# Greasy Groove, Charged Rim: Reworking a Minibinder for CheA

The target is the chemotaxis protein CheA from Desulfovibrio, part of the signalling system that lets bacteria steer. The site is a chemical puzzle: a greasy patch on helices, with acidic, basic and polar residues close by. A binder must bury oily side chains there and still satisfy the charges around them. Every structure and outcome below is a model's computed opinion, not a laboratory measurement.

Target sequence: MQGNDEVRSLFEEESRERLAAIERGLLDLEKHGADADQAMIHGIFREAHSVKAGANLLGLKSIESLAHKLENVLEMIRRGELTPTGRIVSILLEGLDALQDLLEDLDGSESRDISRPLERLARVESLRR

Starting minibinder, the first parent sequence: SEELESIKEQLEKQAKKGGAFPPRLAKLKLKVLLESEDDEEQKEAIKALINIAEEKEKEMAAQ

Structure prediction before any mutation:
Amino acid sequence: MQGNDEVRSLFEEESRERLAAIERGLLDLEKHGADADQAMIHGIFREAHSVKAGANLLGLKSIESLAHKLENVLEMIRRGELTPTGRIVSILLEGLDALQDLLEDLDGSESRDISRPLERLARVESLRR
Amino acid sequence: SEELESIKEQLEKQAKKGGAFPPRLAKLKLKVLLESEDDEEQKEAIKALINIAEEKEKEMAAQ
């Protein structure tokens, strides 16, 4: 019981910090558009991957699904397959906000309605499919 | 077990792009599992995975 609380606390704390880093990177991306620093884009992609991997380990499927969609869109941007327009960045920020909300209540996260941010991210992702 | 197999898969799939956090989390979870395991063969499997997670954590932290 105590050990499981420690595992969840580590995930919450680390993921909150990583989502904050992604948020800063997305705001920078919005500001610079096509001129955005490639190293910064790689960094926020890696942060999204880390949150996805942690959620997978803990069986947190809603968080994992959202992080996975964010990771996929960020990968498209990283590969130059998608231009990070204001609309694309806005959709990414909506997904990030939903993730932050899920982290605030891990016990309730699996029953939370995240269909809208998932759909919007999936629509962006399908631009390359 | 299903849980151990899942953790093993995550450790094996871990790309160097995620840093030290996922293997550190896996290590903590494995230590919790070890405390409640009674089967000596399963205990040894868990200990082996803890060692793998520690090596991964160190490897990723060095980047």

The target's greasy residues include Val7, Leu10, Phe11, Leu57 and Leu58. Nearby lie its Glu14, Arg18, Arg46, His49 and Ser50. The binder meets them with two helices and the loop between them, while its third helix makes no steady contact. All substitutions are in the binder, and each round starts from the current parent sequence.

## Round 1: isoleucine in place of Phe21, leucine in place of Arg24

Problem: Phe21 sits in the loop and Arg24 near the start of helix 2. Can two aliphatic side chains replace an aromatic ring and a positive charge?

Solution: The pair underperforms in silico, and the parent sequence stays. In the parent, Phe21 lies against the target's Leu10, Phe11, Glu14 and Arg18, while Arg24 touches Leu10 and forms a salt bridge with Glu14. The variant's own pose is too uncertain to read. Leucine has no charge to offer Glu14, which may contribute.

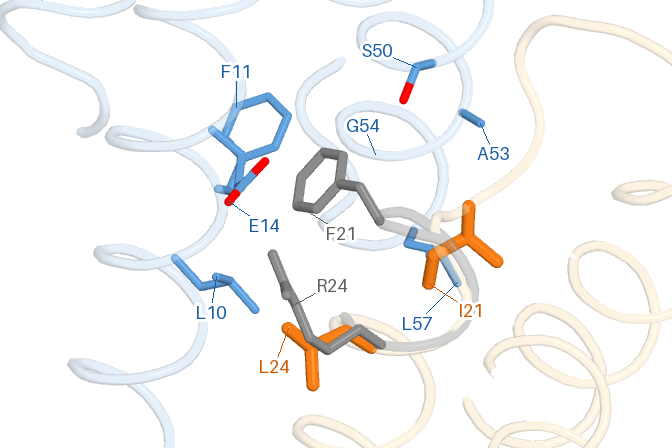
Isoleucine in place of Phe21 and leucine in place of Arg24, laid onto the parent's pose, with old side chains gray, new ones orange and target residues such as Leu10, Phe11 and Glu14 blue. In every panel, a dashed line is a polar contact in that particular model; the text goes by what most predictions agree on, which may be fewer bonds.

## Round 2: tryptophan in place of Phe21, glutamate in place of Leu25

Problem: What if the loop's aromatic grows larger while Leu25, on helix 2, becomes acidic?

Solution: The modelled interaction gets weaker, so the parent sequence is kept. Leu25 is the parent's broadest greasy contact, touching the target's Val7, Leu10, Phe11, Gly54, Leu57 and Leu58. No trustworthy pose emerges for the variant, but a charged glutamate is probably a poor match for such oily surroundings. The tryptophan's share is unknown.

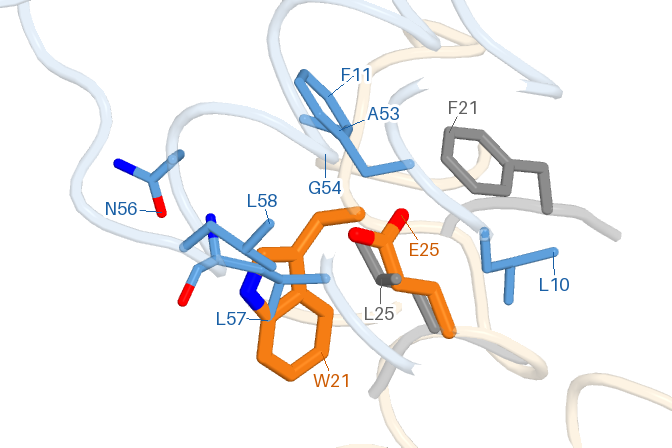
Tryptophan in place of Phe21 and glutamate in place of Leu25, laid onto the parent's pose near the target's Leu10, Phe11, Leu57 and Leu58.

## Round 3: aspartate in place of Gly19, glycine in place of Ala20

Problem: Neither loop residue has a steady target contact. Can a negative charge at one and extra flexibility at the other make the loop useful?

Solution: Computed binding goes up by a large margin, and both substitutions enter the parent sequence. Asp19 now forms a salt bridge with the target's Arg18 and a hydrogen bond with Ser50, despite sitting near the like-charged Glu47. Pro22 also gains contact with Ser50. The new charge pairing plausibly helps; Gly20 still has no steady contact, and its share cannot be separated.

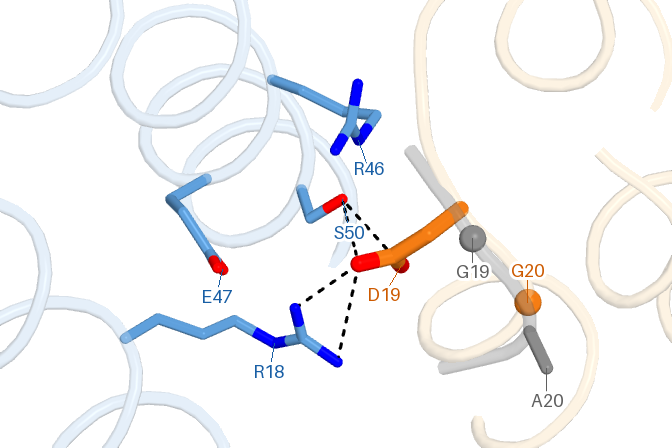
Aspartate in place of Gly19 and glycine in place of Ala20, near the target's Arg18, Arg46, Glu47 and Ser50.

## Round 4: threonine in place of Ile7, tryptophan in place of Gly18

Problem: Can helix 1 trade a greasy residue for a more polar one while the loop takes on a bulky aromatic?

Solution: The pair falls far behind in the prediction and is dropped. In the parent, Ile7 rests on the target's Leu57, and Gly18 only grazes Arg46, His49 and Ser50. The variant cannot be placed with confidence. Tryptophan is vastly larger than glycine, so crowding is one possible reason, though threonine may matter as much.

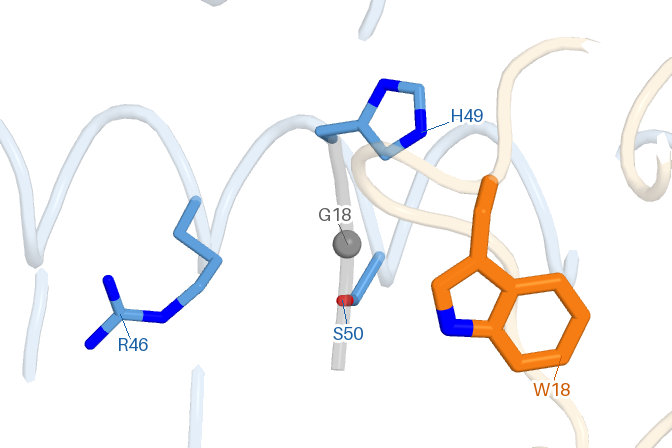
Tryptophan in place of Gly18, laid onto the parent's pose beside the target's Arg46, His49 and Ser50.

## Round 5: arginine in place of Ser6, glutamate in place of Gln10

Problem: Ser6 has no steady contact, while Gln10, one turn along helix 1, already touches the target. Do two charged side chains improve this face?

Solution: The pair outperforms the parent in silico, and both changes are carried forward. The side chain of Arg6 reaches the target's Asn56, hydrogen bonding to its backbone. Glu10 keeps the hydrogen bond to Asn56 and the contact with Leu57 that Gln10 had, and adds Ala53. Arginine's longer, polar side chain may explain the new reach, but the round does not divide the credit.

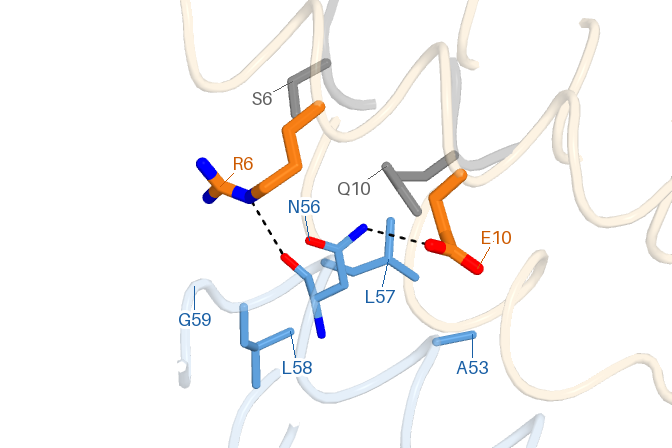
Arginine in place of Ser6 and glutamate in place of Gln10, near the target's Ala53, Asn56 and Leu57.

## Round 6: isoleucine in place of Leu25, alanine in place of Leu28

Problem: Both residues sit on the greasy face of helix 2. Does it tolerate a change of shape at one and a loss of bulk at the other?

Solution: The predicted effect is negative, and the parent sequence stands. Ile25 keeps the target's Leu10, Phe11, Leu57 and Leu58 but loses Val7 and Gly54. Ala28 keeps Val7 and loses the Glu6 contact that Leu28 made. Arg24 also ends up near the target's like-charged Arg18. Reduced greasy contact may be to blame.

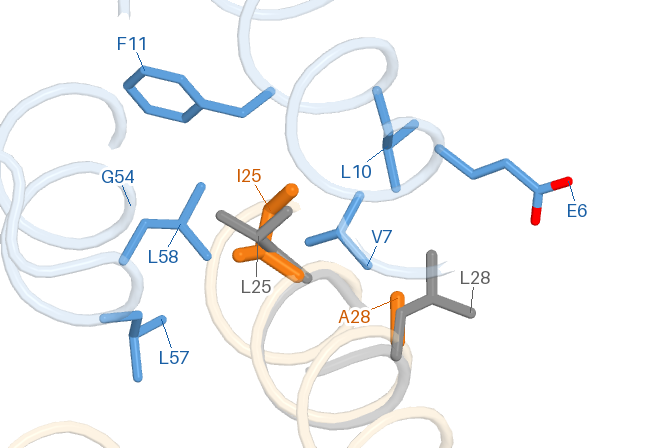
Isoleucine in place of Leu25 and alanine in place of Leu28, near the target's Val7, Leu10, Phe11 and Leu57.

## Round 7: isoleucine in place of Leu25, leucine in place of Lys29

Problem: The same isoleucine returns, now with a greasy residue replacing Lys29 further along helix 2. Does more oil help?

Solution: Computed binding goes down sharply, so neither change is kept. Leu29 holds the target's Val7, as Lys29 did, and adds Leu57. Ile25 gives up Val7, Gly54, Leu57 and Leu58 while gaining Glu14. On helix 1, Ile7 loses Leu57 and Glu10 loses Ala53. The added greasy contact seems not to repay these losses.

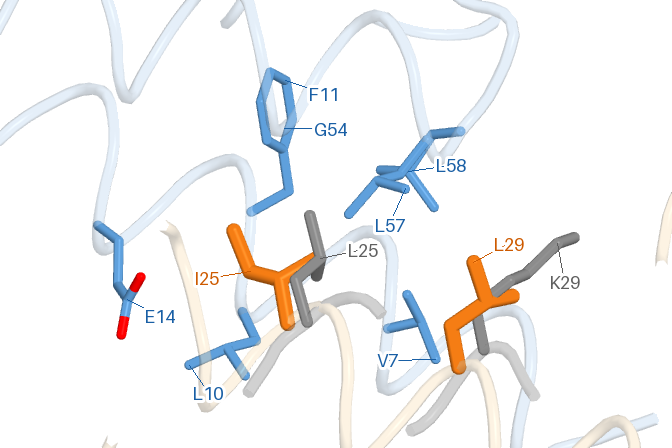
Isoleucine in place of Leu25 and leucine in place of Lys29, near the target's Val7, Leu10, Glu14 and Leu57.

## Round 8: isoleucine in place of Leu25, methionine in place of Ile52

Problem: How does isoleucine at position 25 fare when its partner is on helix 3, away from the target?

Solution: The prediction puts it level with the parent sequence, which therefore stays. Ile25 retains every contact of Leu25 except the target's Gly54, and neither Ile52 nor Met52 touches the target steadily. Two branched, greasy residues of equal size may be nearly interchangeable here, although a hidden effect of Met52 cannot be excluded.

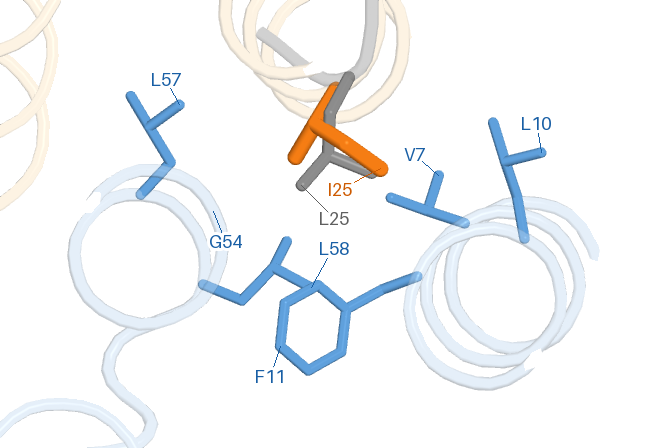
Isoleucine in place of Leu25, near the target's Val7, Leu10, Phe11, Gly54 and Leu57.

## Round 9: proline in place of Lys16, tyrosine in place of Asp19

Problem: Lys16 lies on helix 1 without a steady contact, and Asp19 is in the loop. Can a rigid residue and an aromatic take over?

Solution: This variant comes out far behind, and the parent sequence is retained. Asp19 had a salt bridge with the target's Arg18 and a hydrogen bond with Ser50; Tyr19 instead lies against Phe45 and Arg46. Tyrosine is neutral and cannot restore the salt bridge, a likely part of the loss. Pro16 touches nothing steadily, but proline often disturbs helices.

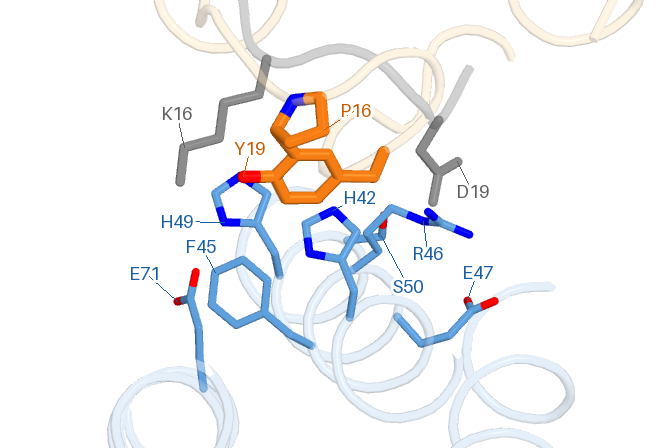
Proline in place of Lys16 and tyrosine in place of Asp19, near the target's Phe45, Arg46, His49 and Ser50.

## Round 10: methionine in place of Glu10, alanine in place of Leu28

Problem: Can helix 1 swap an acid for a greasy chain while helix 2 is trimmed at position 28?

Solution: The pair underperforms in silico and is set aside. Met10 keeps the target's Ala53 and Leu57 but loses Glu10's hydrogen bond to Asn56, as expected of a nonpolar side chain. Ala28 merely grazes Val7 and Leu10, where Leu28 had firm contact with Glu6 and Val7. Either change could carry the cost.

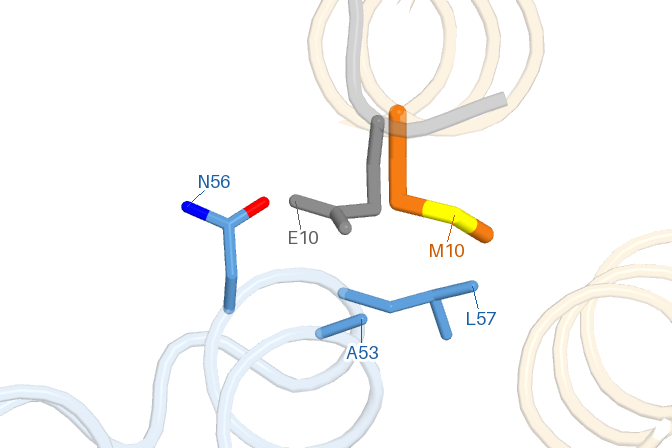
Methionine in place of Glu10, near the target's Ala53, Asn56 and Leu57.

## Round 11: glycine in place of Ile7, tyrosine in place of Lys16

Problem: What happens if helix 1 loses a whole side chain at one position and gains an aromatic at another?

Solution: The modelled interaction gets much weaker, and the parent sequence remains. Ile7 had been covering the target's Leu57, and glycine has no side chain with which to do so. That is a reasonable suspicion only, since the variant has no dependable pose and Tyr16 changes too.

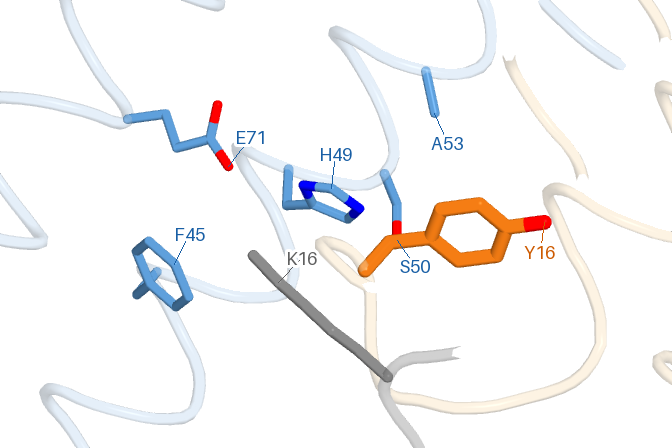
Tyrosine in place of Lys16, laid onto the parent's pose near the target's Phe45, His49, Ser50 and Ala53.

## Round 12: aspartate in place of Glu10, isoleucine in place of Leu28

Problem: Both changes are conservative, one keeping charge and the other keeping greasiness. Are they harmless?

Solution: The predicted effect is strongly negative, so both are discarded. Asp10 keeps the hydrogen bond to the target's Asn56 but loses Ala53 and Leu57, perhaps because its side chain is shorter. Ile28 touches the same Glu6 and Val7 as Leu28, so the contacts reveal no fault there.

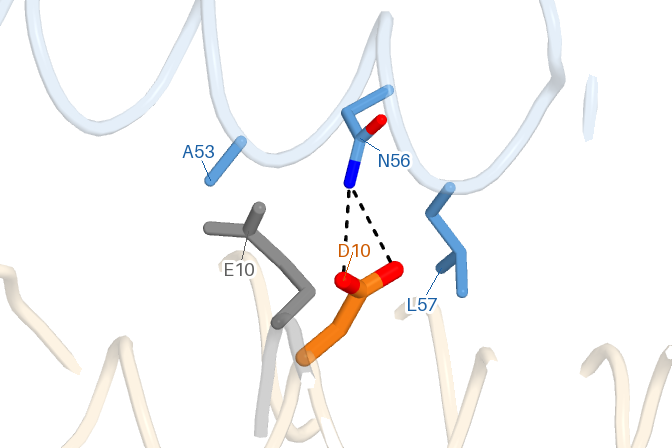
Aspartate in place of Glu10, near the target's Ala53, Asn56 and Leu57.

## Round 13: alanine in place of Leu28, isoleucine in place of Lys56

Problem: Alanine at position 28 appears again, this time with a greasy residue on helix 3. Does the new partner matter?

Solution: The variant comes out ahead in the prediction and becomes the parent sequence. The binder shifts on the target: Asp19 now touches His49, the backbone of Gly20 hydrogen bonds to Ser50, and Phe21 gains Ala53. In exchange, Arg6 loses Asn56 and Glu10 loses Ala53. Ala28 only grazes Val7 and Leu10, and Ile56 has no steady contact, so the gain may come from the new pose rather than from either side chain directly.

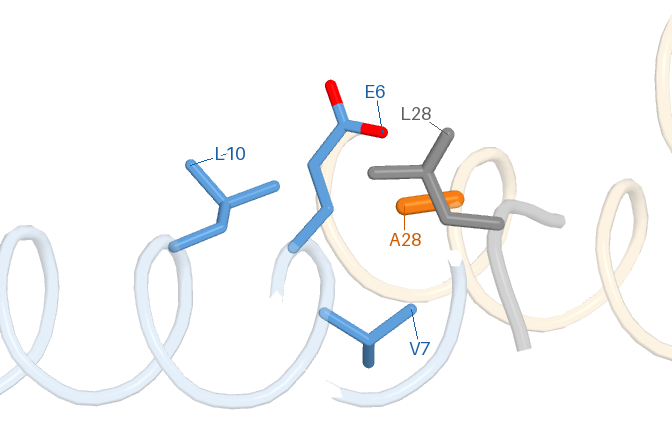
Alanine in place of Leu28, near the target's Glu6, Val7 and Leu10.

## Round 14: leucine in place of Glu3, leucine in place of Arg24

Problem: Can both a helix 1 acid and the helix 2 arginine become greasy?

Solution: Computed binding drops steeply, and the parent sequence is unchanged. Arg24 had contact with the target's Leu10 and a salt bridge with Glu14; Leu24 has no steady contact at all. Losing the positive charge opposite Glu14 probably hurts. Residue 3 grazes Leu57 before and after, so it offers little explanation.

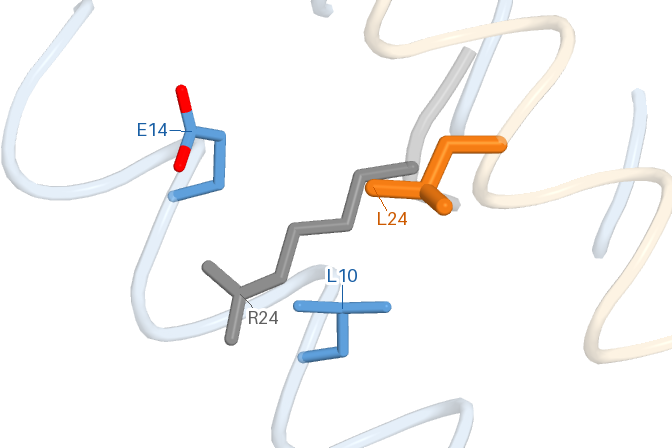
Leucine in place of Arg24, near the target's Leu10 and Glu14.

## Round 15: lysine in place of Asp19, threonine in place of Arg24

Problem: What if the loop's charge is reversed and helix 2 loses its positive charge?

Solution: The double substitution lands far behind the parent, which stays. Lys19 actually gains contact, touching the target's Phe45 as well as His49 and hydrogen bonding to His49 through its backbone, but it sits near the like-charged Arg78. Thr24 keeps Leu10 and loses the salt bridge with Glu14. Unfavorable charge placement is a likely theme, with the blame shared.

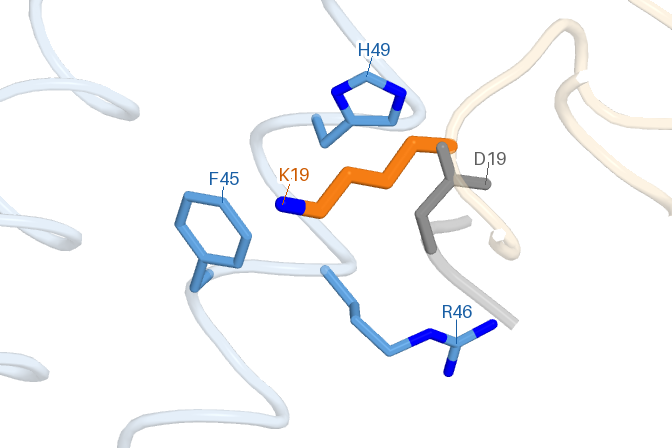
Lysine in place of Asp19, near the target's Phe45, Arg46 and His49.

## Round 16: leucine in place of Lys29, glutamate in place of Ala48

Problem: Does a greasy residue at position 29 work in the shifted pose, alongside a new acid on helix 3?

Solution: It underperforms badly in silico, and neither change is adopted. Leu29 grazes the target's Val7 and Leu57, as Lys29 does, and adds only a light touch on Leu58. The pose moves again: Arg6 regains Asn56, while Asp19 loses His49, Gly20 loses Ser50 and Phe21 loses Ala53. Glu48 has no steady contact, and the cause of the shift is unclear.

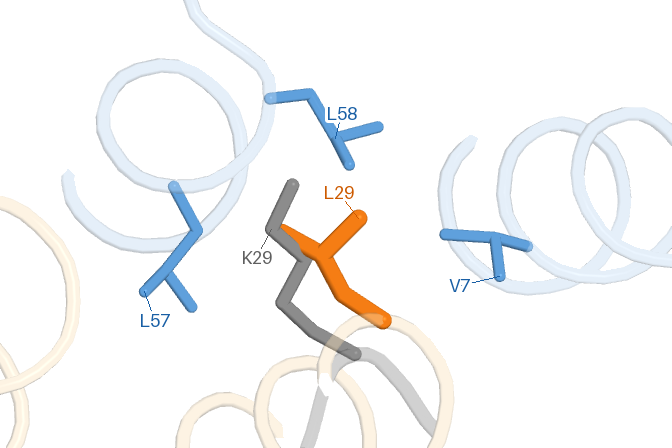
Leucine in place of Lys29, near the target's Val7, Leu57 and Leu58.

## Round 17: aspartate in place of Glu10, proline in place of Asp19

Problem: Glu10 no longer has a steady contact in this parent. Can it be shortened while the loop is stiffened at position 19?

Solution: The prediction falls a long way, so the parent sequence holds. Pro19 still touches the target's His49, and Asp10 is as free of steady contact as Glu10 was. The visible loss is Gly20's backbone hydrogen bond to Ser50. Proline's rigidity may disturb the loop, but the contacts do not settle it.

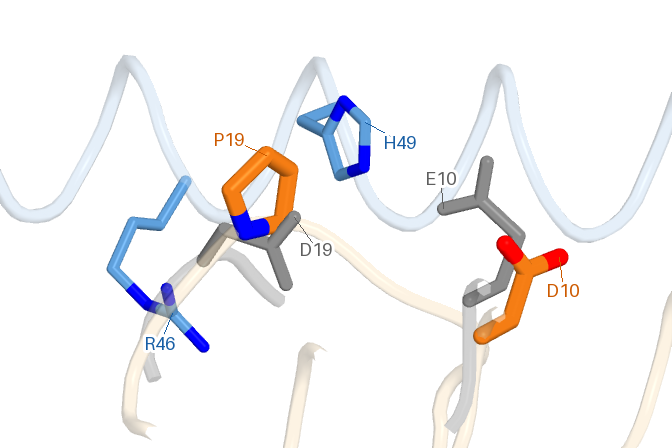
Aspartate in place of Glu10 and proline in place of Asp19, near the target's Arg46 and His49.

## Round 18: valine in place of Ile7, leucine in place of Lys29

Problem: Is slightly less bulk on helix 1 acceptable when position 29 turns greasy?

Solution: The modelled interaction weakens greatly, and both substitutions are rejected. Val7 still covers the target's Leu57, and Leu29 again makes only glancing contacts. The pose shifts as in round 16, with Asp19, Gly20 and Phe21 losing the same partners. These side chains' own contacts do not explain the size of the drop.

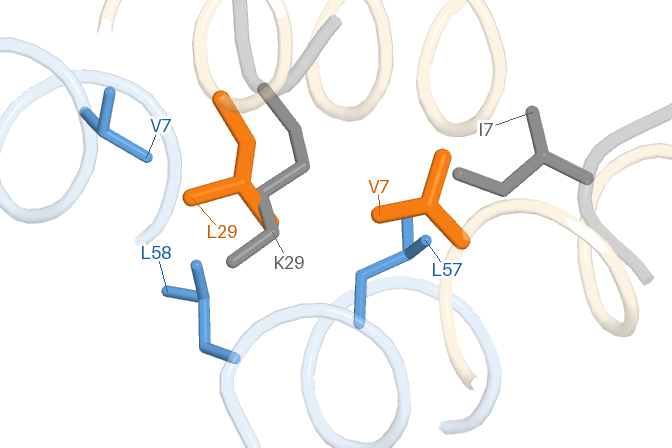
Valine in place of Ile7 and leucine in place of Lys29, near the target's Val7, Leu57 and Leu58.

## Round 19: glutamate in place of Asp19, threonine in place of Asp38

Problem: Glutamate keeps the loop's negative charge on a longer side chain. Is charge alone enough, with a second loop residue changed too?

Solution: The pair comes out far behind, leaving the parent sequence in place. Asp19 has firm contact with the target's His49, whereas Glu19 only skims Phe45, Arg46 and His49. The extra length may suit this spot poorly. Residue 38 has no steady contact in either version, so its part remains unknown.

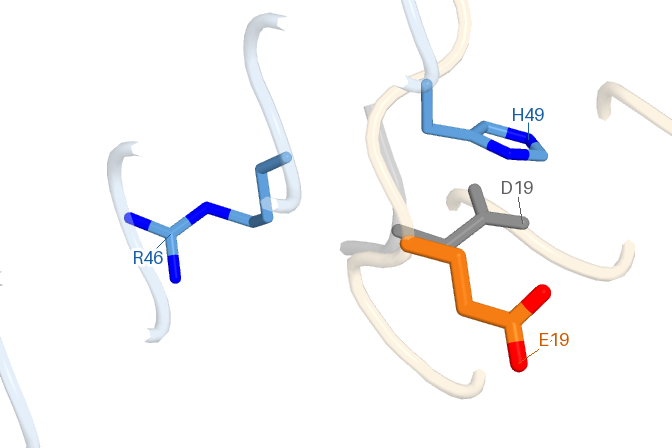
Glutamate in place of Asp19, near the target's Arg46 and His49.

## The best design and what this target wants

The best design overall is the one from round 13, predicted to be far better than the starting sequence. It carries Arg6, Glu10, Asp19, Gly20, Ala28 and Ile56.

Final sequence: SEELERIKEELEKQAKKGDGFPPRLAKAKLKVLLESEDDEEQKEAIKALINIAEEIEKEMAAQ

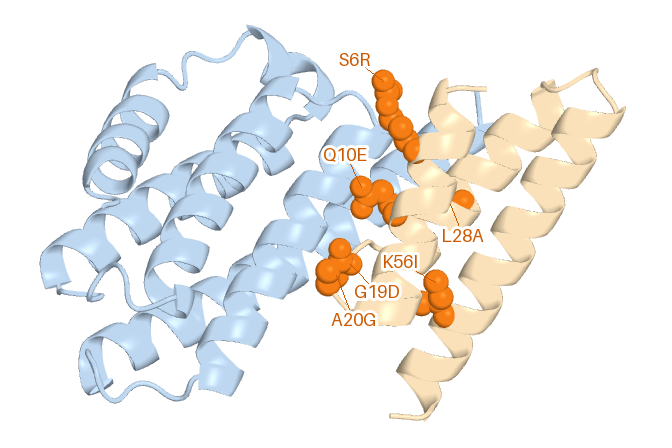
The whole final complex, with the target pale blue, the binder pale orange, and the side chains that differ from the start shown as orange spheres.

The predictions favor a greasy core with well-placed charges beside it. Leu25 is the center, spanning the target's Val7, Leu10, Phe11, Gly54, Leu57 and Leu58. A large aliphatic residue belongs there; isoleucine holds level in one pairing but loses in two others, and the only acid tried there loses. Ile7 covers Leu57, and threonine, glycine and valine all sit in losing pairs. Phe21 is best left aromatic and moderate in size, though its isoleucine and tryptophan variants were never tested alone.

Position 24 calls for arginine, which touches Leu10 and pairs with Glu14. Every replacement without a positive charge loses, always beside another change. In the loop, aspartate at 19 is favored over tyrosine, lysine, proline and glutamate, again in pairs. Its partner changes from Arg18 to His49 as the pose shifts, so no single contact accounts for its value. Gly20 offers a backbone hydrogen bond to Ser50.

Some positions demand caution. Alanine at 28 loses twice and wins once, so its value appears to depend on context. Glutamate at 10 is favored over methionine and aspartate, even though its contacts fade in the final pose. Leucine at 29 loses in all three pairings, a warning against adding grease merely because a greasy patch is near. What the predictions favor, then, is to keep the oily core, match Glu14 with a positive charge, and treat the loop as a precise fit.